Side-chain requirements of a minibinder against a RelE/ParE family toxin

The target was a RelE/ParE family toxin from a type II toxin-antitoxin system of a Marinimicrobia bacterium. Its binding site consisted mainly of a helix rich in basic residues and the largely hydrophobic loop that followed it.

Target sequence: MSRKKGDREKQIEDSKMRWLTRYTDWAVKRLRFDEFDEASANEFLLKVKAEILKRFPGREKEYFLIYHRRFARILLKRGIIIELYDSNAIN

Starting sequence of the 94-residue minibinder: GFSDEELKRAREELFNRVVDIVFDLLREVRRRKREAGGLSEEENERLVAEFSAELRRQIEELIAEARAEGVELDEETEEDIERAKSTARRVAAR

Computed backbone of the complex, before any changes:
């Protein structure tokens, strides 16, 4: 049975999920409190996206649905709209 | 009804839905501009007017649904929504 191998993979995934929570909480604070215009906000979010997808490759759809909406909401409250399309994504 | 925390959460969820509407409509505006290969100034003004009317209609429907469920908006949420609409119209006109 592969239960012990599955347990280690779950522990690694859990550790990555804890990192993701802390990292996105940090990003939310930056988006709420740092000075931004559209260009700097887009640049910041590209970096956040890259860091997340580096650790969770192939999960671009989940990133968009979960984190992009959250970040976009924060910025829209501040009167900033980021670009709707990821210029690096081909769909 | 609602506790203060439940109202706060309901208002946040309402604003999340406003954000979804804004981005869905802006995505459609961009698609139409791309497929047309660009718009004249008059065509762009008409598209922005259509966008603005549809944005208003969908947001008013959301607010009416929330009020029917007992979710009253506070001044902060109303200001956030109006700022989002104003920002969205500016972006649509680009």
């Amino acid at each position: 049975m592969s239960r012990k191998k599955g347990d280690r993979e779950k522990q690694i995934e859990d550790s990555k999920m804890r990192w993701l929570t802390r990292y996105t909480d940090w990003a939310v604070k930056r988006l709420r409190f740092d000075e931004f215009d559209e260009a700097s906000a887009n640049e910041f979010l590209l970096k956040v996206k890259a860091e997340i997808l580096k650790r969770f490759p192939g999960r671009e759809k989940e990133y968009f649905l979960i984190y992009h909406r959250r970040f976009a909401r924060i910025l829209l409250k501040r009167g900033i709209i980021i670009e709707l399309y990821d210029s690096n994504a081909i769909n | 009804g609602f506790s203060d925390e439940e109202l706060k959460r309901a208002r946040e969820e309402l604003f999340n839905r406003v954000v979804d509407i804004v981005f869905d409509l802006l995505r459609e505006v961009r698609r139409r501009k791309r497929e047309a290969g660009g718009l004249s100034e008059e065509e762009n003004e008409r598209l922005v007017a259509e966008f603005s009317a549809e944005l208003r209609r969908q947001i008013e429907e959301l607010i009416a649904e929330a009020r029917a469920e007992g979710v009253e908006l506070d001044e902060e949420t109303e200001e956030d929504i109006e700022r989002a609409k104003s920002t969205a119209r500016r972006v649509a006109a680009r």

All structures and changes in binding described here were computed, and none was confirmed by measurement.

In the starting design, the binder's first helix laid Phe15, Val19, Val22, Phe23 and Leu26 across target Ala72, Arg73, Leu76, Lys77, Ile81 and Leu84. Its third helix added Arg83, Ala84, Thr87 and Val91, which together covered target Leu76, Lys77, Gly79 and Ile81. Around this patch, binder Asp20, Arg30, Asp80 and Arg94 formed salt bridges with target Arg69, Glu83, Lys77 and Glu38, respectively. Each trial introduced a mutation into the best design so far, termed the parent.

Trial 1. The D80I variant was predicted to bind about as tightly as the parent. Binder Asp80, in the third helix, had packed against target Lys77 and formed a salt bridge with it. Isoleucine kept the packing without the charge, while binder Asn16 gained packing against target Arg73. The salt bridge therefore appeared dispensable, but the mutation was not retained.

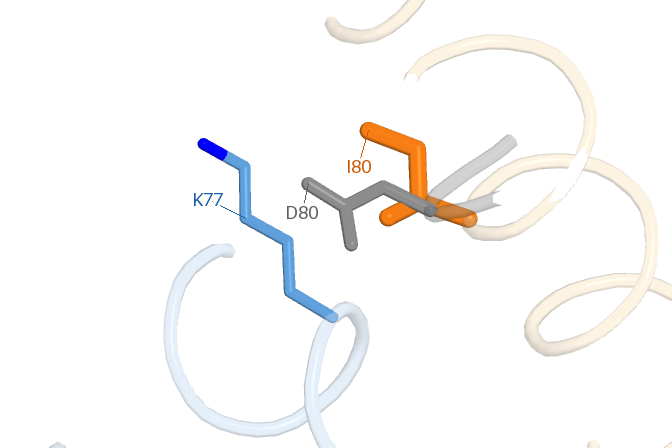
D80I beside target Lys77, with the old side chain in gray, the new one in orange and the target residue in blue. The close-ups each come from a single predicted structure, whose polar contacts are dashed; a bond that most other predictions lack is treated as absent in the text.

Trial 2. With V22T, the binder was predicted to hold the target more loosely. Val22, in the binder's first helix, had rested on target Leu76, whereas threonine made no persistent contact. The two side chains are similar in shape, which suggested that the cost lay in placing a hydroxyl beside a hydrophobic surface. Valine was kept.

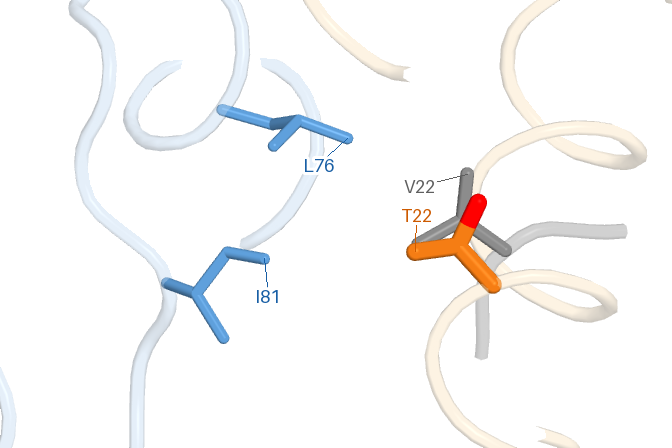
V22T with target Leu76 and Ile81.

Trial 3. After R56E, the binder showed a predicted gain in affinity over the parent. The position lay in its second helix, and neither arginine nor glutamate engaged the target steadily, so the contacts did not explain the gain. A more negative binder may have suited the basic site at long range. The R56E variant became the parent.

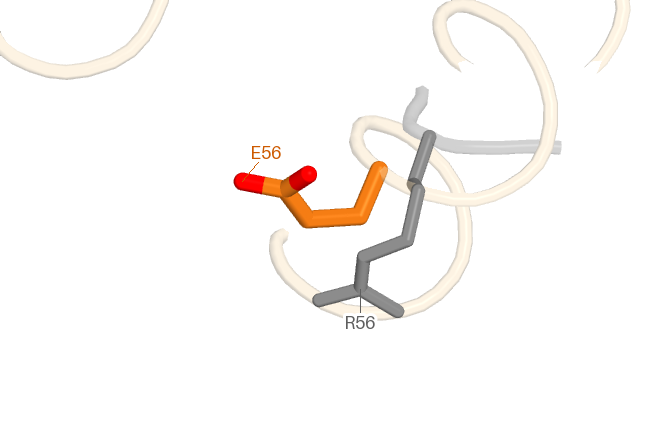
R56E, with no target residue near enough to be drawn.

Trial 4. V91L greatly impaired predicted binding. Val91, in the binder's third helix, had packed against Ile81 of the target loop, but the leucine variant could not be placed reliably on the target. Since both residues are hydrophobic, the position probably favored the shorter, beta-branched shape of valine. The mutation was discarded.

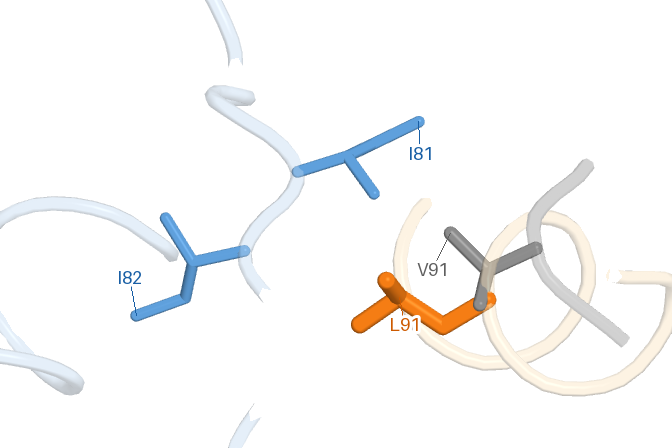
V91L with target Ile81 and Ile82.

Trial 5. For modelled binding, F15L was very harmful. In the parent, Phe15 of the first helix lay against target Lys77; with leucine, no dependable arrangement of the complex emerged. A flat ring can cover the aliphatic stem of a lysine, and leucine may have offered too little of that surface. The parent was unchanged.

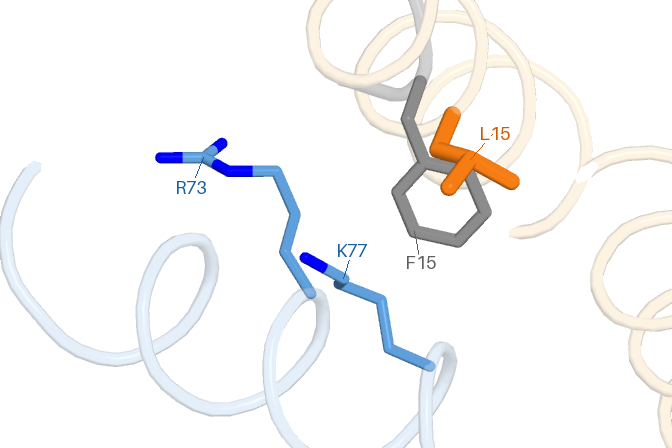
F15L with target Arg73 and Lys77.

Trial 6. The complex with the V19M variant was computed to be about as tight as that with the parent. Val19, in the binder's first helix, had touched target Arg73 and Leu76, and methionine also reached Arg69 and Ala72. Binder Thr87, however, lost its packing on target Leu76. This loss, or the cost of ordering a flexible side chain, may have offset the longer reach. Methionine was not adopted.

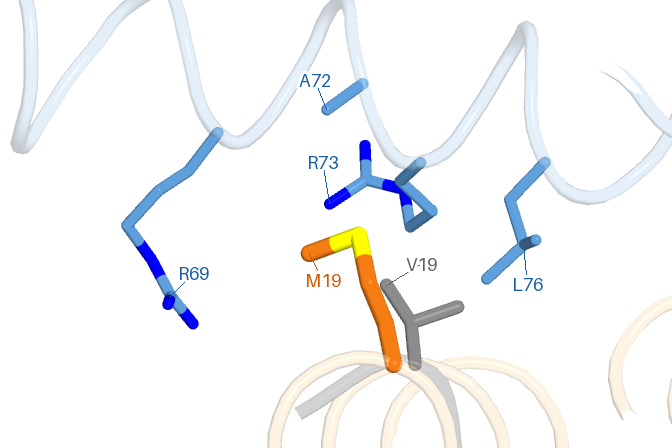
V19M with target Arg69, Ala72, Arg73 and Leu76.

Trial 7. Once V19F was introduced, the binder was predicted to bind more tightly. Phenylalanine kept valine's contacts with target Arg73 and Leu76 and added Ala72. Binder Arg30 regained a salt bridge with target Glu83, while binder Phe23 and Thr87 lost contact with target Ala72 and Leu76, respectively. Because methionine had extended its reach without benefit, the gain plausibly came from the fit of a rigid ring against the target helix. V19F was carried forward, making the parent R56E+V19F.

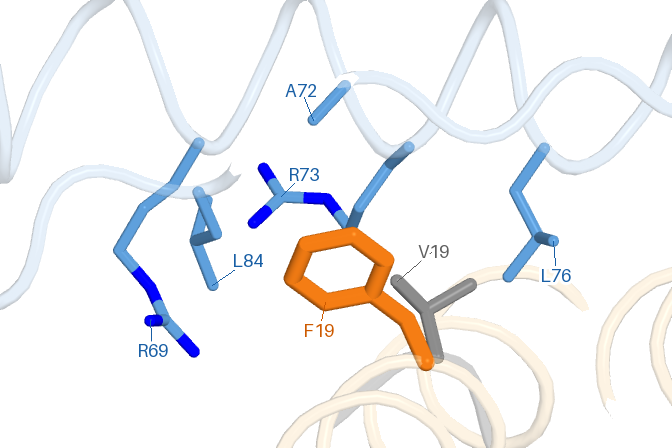
V19F with target Arg69, Ala72, Arg73, Leu76 and Leu84.

Trial 8. R83S brought a large loss in predicted affinity relative to the parent. Arg83, in the binder's third helix, had hydrogen-bonded to the backbone of target Lys77 and packed against Arg78 and Gly79, where the target helix ended. Serine only grazed target Leu76, Lys77 and Gly79. A small polar side chain seemed unable to cover this corner of the site, and arginine was kept.

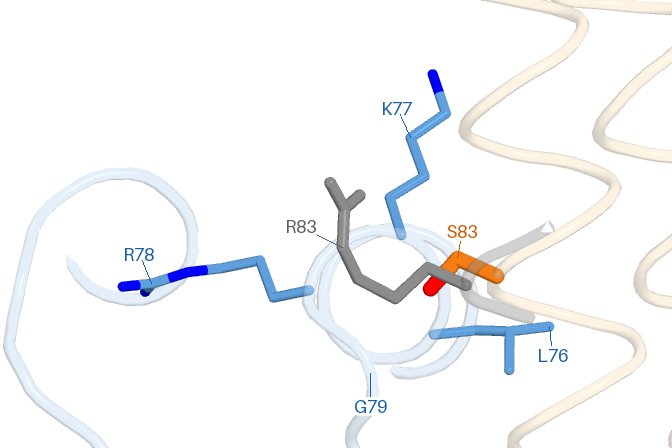
R83S with target Leu76, Lys77, Arg78 and Gly79.

Trial 9. F15W did not appreciably move predicted binding. Like the phenylalanine in this parent, tryptophan packed against target Leu76 and Lys77, and it added a hydrogen bond to the backbone of Arg73. Set beside the leucine result, this suggested that either aromatic ring supplied the necessary surface and that the extra bond added little. Phe15 remained in the binder.

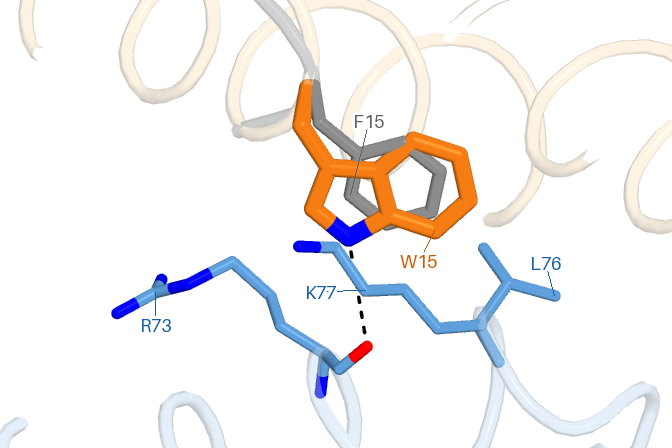
F15W with target Arg73, Leu76 and Lys77.

Trial 10. In the predictions, F19L was highly detrimental to binding. Binder Phe19 had covered target Ala72, Arg73 and Leu76, whereas the leucine variant yielded no trustworthy binding geometry. Size alone could not account for this, because the smaller valine had supported a complex in earlier parents. The particular branching of leucine may have fitted the helix surface poorly. The mutation was rejected.

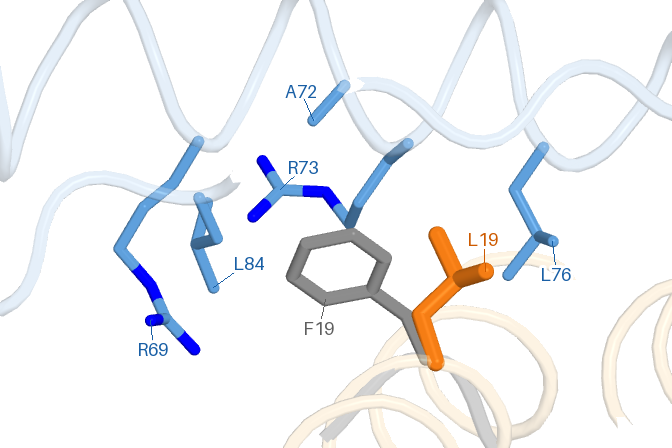
F19L, with the variant laid onto the earlier design's pose, beside target Arg69, Ala72, Arg73, Leu76 and Leu84.

Trial 11. The R83V variant was modelled as binding about as tightly as the parent. Valine gave up arginine's hydrogen bond to the backbone of target Lys77 and only brushed the stretch from Leu76 to Gly79. Meanwhile, binder Asp80 regained its salt bridge with target Lys77, and binder Thr87 its packing on target Leu76. The hydrogen bond thus appeared inessential, and these recovered contacts, or valine's nonpolar character, may have supplied what serine could not. The parent kept arginine.

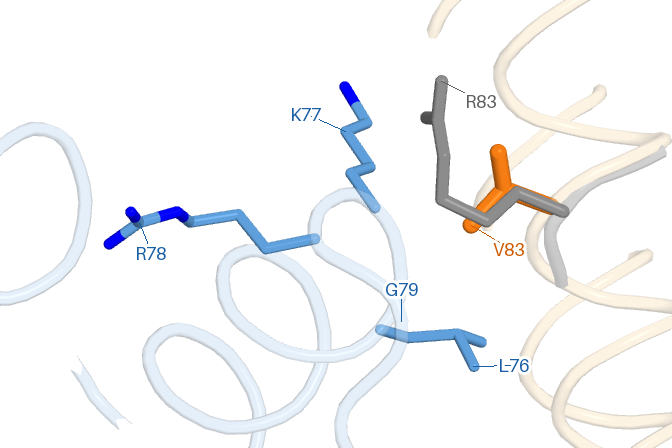
R83V with target Leu76, Lys77, Arg78 and Gly79.

Trial 12. With F15M in place, the binder was expected to bind far more loosely. Binder Phe15 had lain against target Leu76 and Lys77, but the methionine variant could not be positioned with confidence. Methionine thus behaved like leucine and unlike tryptophan, strengthening the inference that this position needed an aromatic ring. The mutation was dropped.

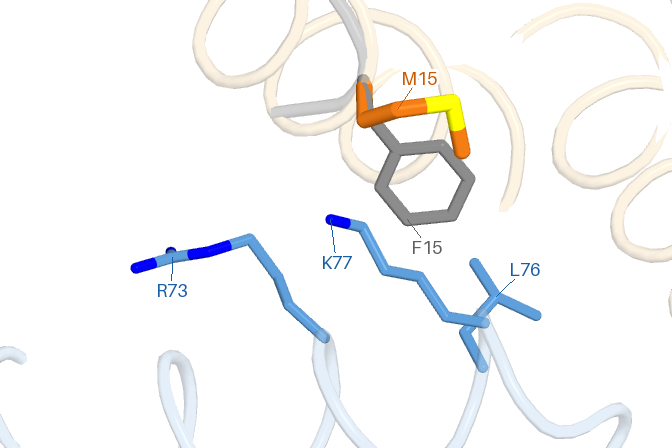
F15M, with the variant laid onto the earlier design's pose, beside target Arg73, Leu76 and Lys77.

Trial 13. After F23Y, computed affinity rose above that of the parent. Tyrosine, in the binder's first helix, preserved phenylalanine's packing on target Ile81 and Leu84 and added a hydrogen bond to the backbone of Ile82. Binder Phe19 also reached target Arg69, and binder Arg30 formed a salt bridge with target Asp86. The hydroxyl probably helped by satisfying an exposed backbone group of the loop without sacrificing hydrophobic contact. The parent became R56E+V19F+F23Y.

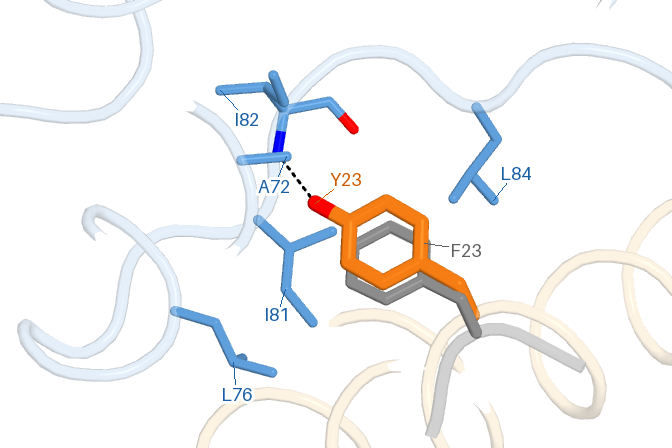
F23Y with target Ala72, Leu76, Ile81, Ile82 and Leu84.

Trial 14. N16K left predicted binding essentially unchanged. Asn16, in the binder's first helix, had both hydrogen-bonded to and packed against target Arg73. Lysine kept the packing but replaced the bond with a nearby like charge, and the bridge from binder Arg30 to target Asp86 was lost. Solvent may have screened the repulsion between the two flexible side chains. The mutation was not retained.

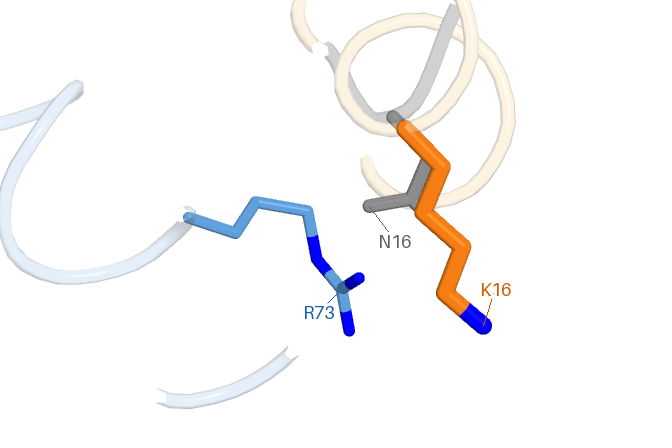
N16K with target Arg73.

Trial 15. For computed binding, R94V was inconsequential. Arg94, the binder's last residue, had formed a salt bridge with target Glu38, whereas valine found no lasting contact. Binder Arg30 also lost its bridge to target Asp86. An ion pair at a chain end often contributes little, since it competes with water and restrains a mobile residue, and that may have applied here. The parent stood.

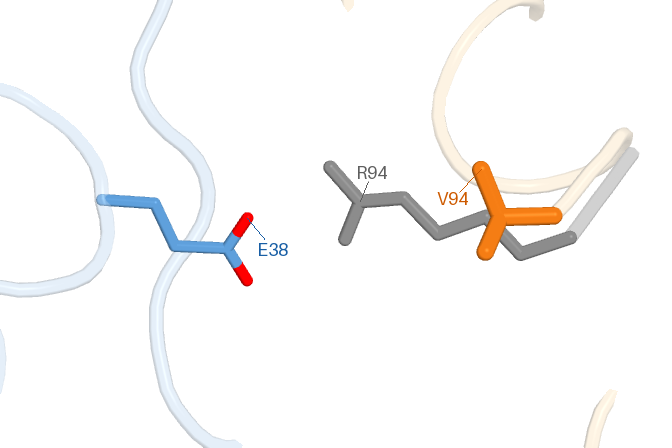
R94V with target Glu38.

Trial 16. The T87L variant was predicted to form a much weaker complex than the parent. Leucine, in the binder's third helix, touched the same target residues as threonine: Gly79, Ile80 and Ile81. Elsewhere, however, binder Tyr23 lost its packing on target Ile81, binder Arg83 its packing on target Arg78, and binder Arg30 its bridge to target Asp86. The larger side chain may have acted as a wedge, holding its neighbors away from the loop. Threonine was kept.

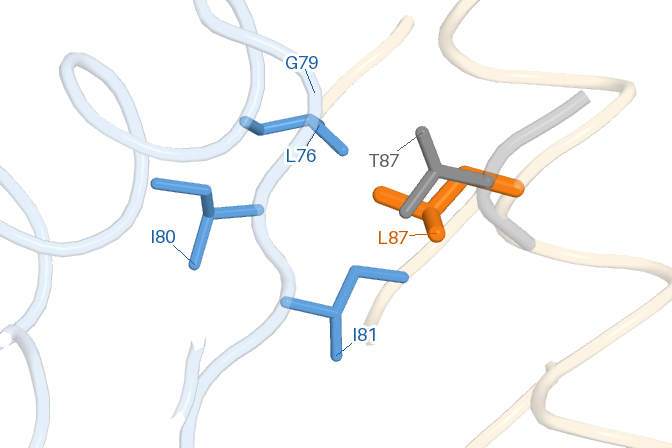
T87L with target Leu76, Gly79, Ile80 and Ile81.

Trial 17. Once F51K was made, the binder was predicted to bind much as before. Neither residue at this second-helix position contacted the target consistently. Binder Thr87 exchanged its contact with target Ile80 for one with Leu76, and binder Arg30 again lost its bridge to target Asp86. That bridge had now disappeared in several neutral variants, so it was unlikely to explain either the gain from F23Y or the loss from T87L. Lysine was not adopted.

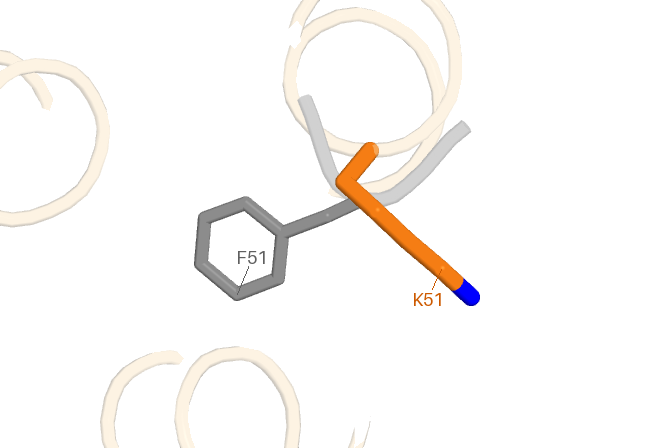
F51K, with no target residue near enough to be drawn.

Trial 18. After R34L, the binder's predicted affinity was on a par with the parent's. Arg34, in its first helix, had formed a salt bridge with target Asp86, and leucine made no stable contact in its place. This ion pair, too, appeared to contribute little. The mutation was not carried forward.

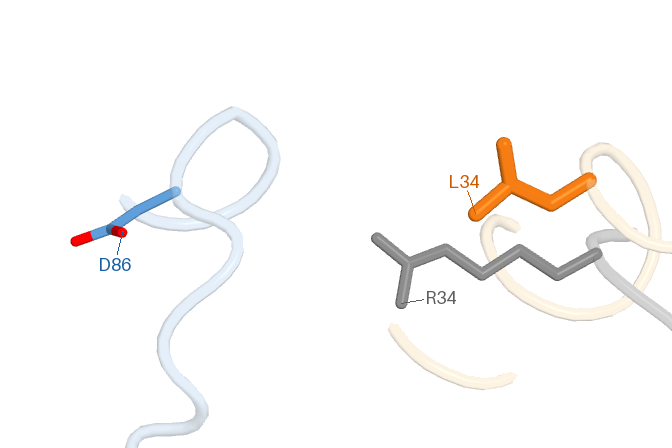
R34L with target Asp86.

The best design overall was R56E+V19F+F23Y. It was predicted to bind far better than the starting design, and its interface was modelled with confidence.

Final sequence: GFSDEELKRAREELFNRVFDIVYDLLREVRRRKREAGGLSEEENERLVAEFSAELERQIEELIAEARAEGVELDEETEEDIERAKSTARRVAAR

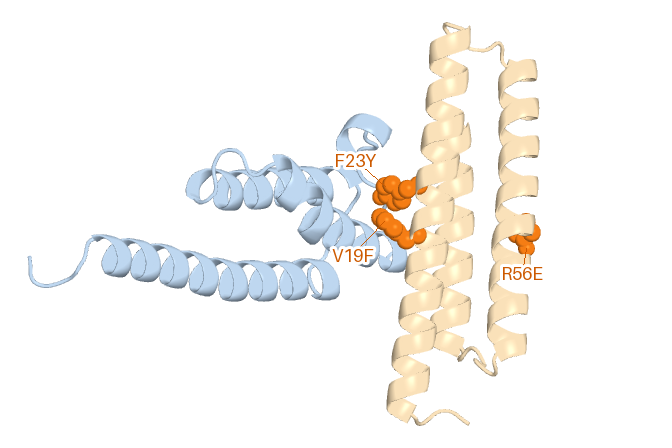
The whole final complex, with the target in pale blue, the binder in pale orange and the side chains of R56E+V19F+F23Y as orange spheres.

Taken together, the predictions favored a binder whose first and third helices fitted closely over the target's helix and adjoining loop, centered on target Leu76 and Ile81. In the binder's first helix, they favored an aromatic ring at position 15 against target Lys77, phenylalanine at 19 across target Ala72, Arg73 and Leu76, and nonpolar valine at 22. Tyrosine was preferred at 23, where it combined packing with a hydrogen bond to the target loop's backbone. In the third helix, compact, beta-branched Thr87 and Val91 suited the surface around target Ile81, and position 83 accepted arginine or valine. Away from the interface, glutamate was favored over arginine at binder position 56, for reasons the contacts did not reveal.

The binder substitutions to avoid, by the same predictions, were leucine or methionine at 15, leucine at 19, 87 or 91, threonine at 22 and serine at 83. By contrast, the polar contacts of binder Asn16, Arg34, Asp80 and Arg94 could each be given up individually at little predicted cost. Modelled affinity for this target therefore seemed to depend more on the shape of the central side chains than on the salt bridges tested around them.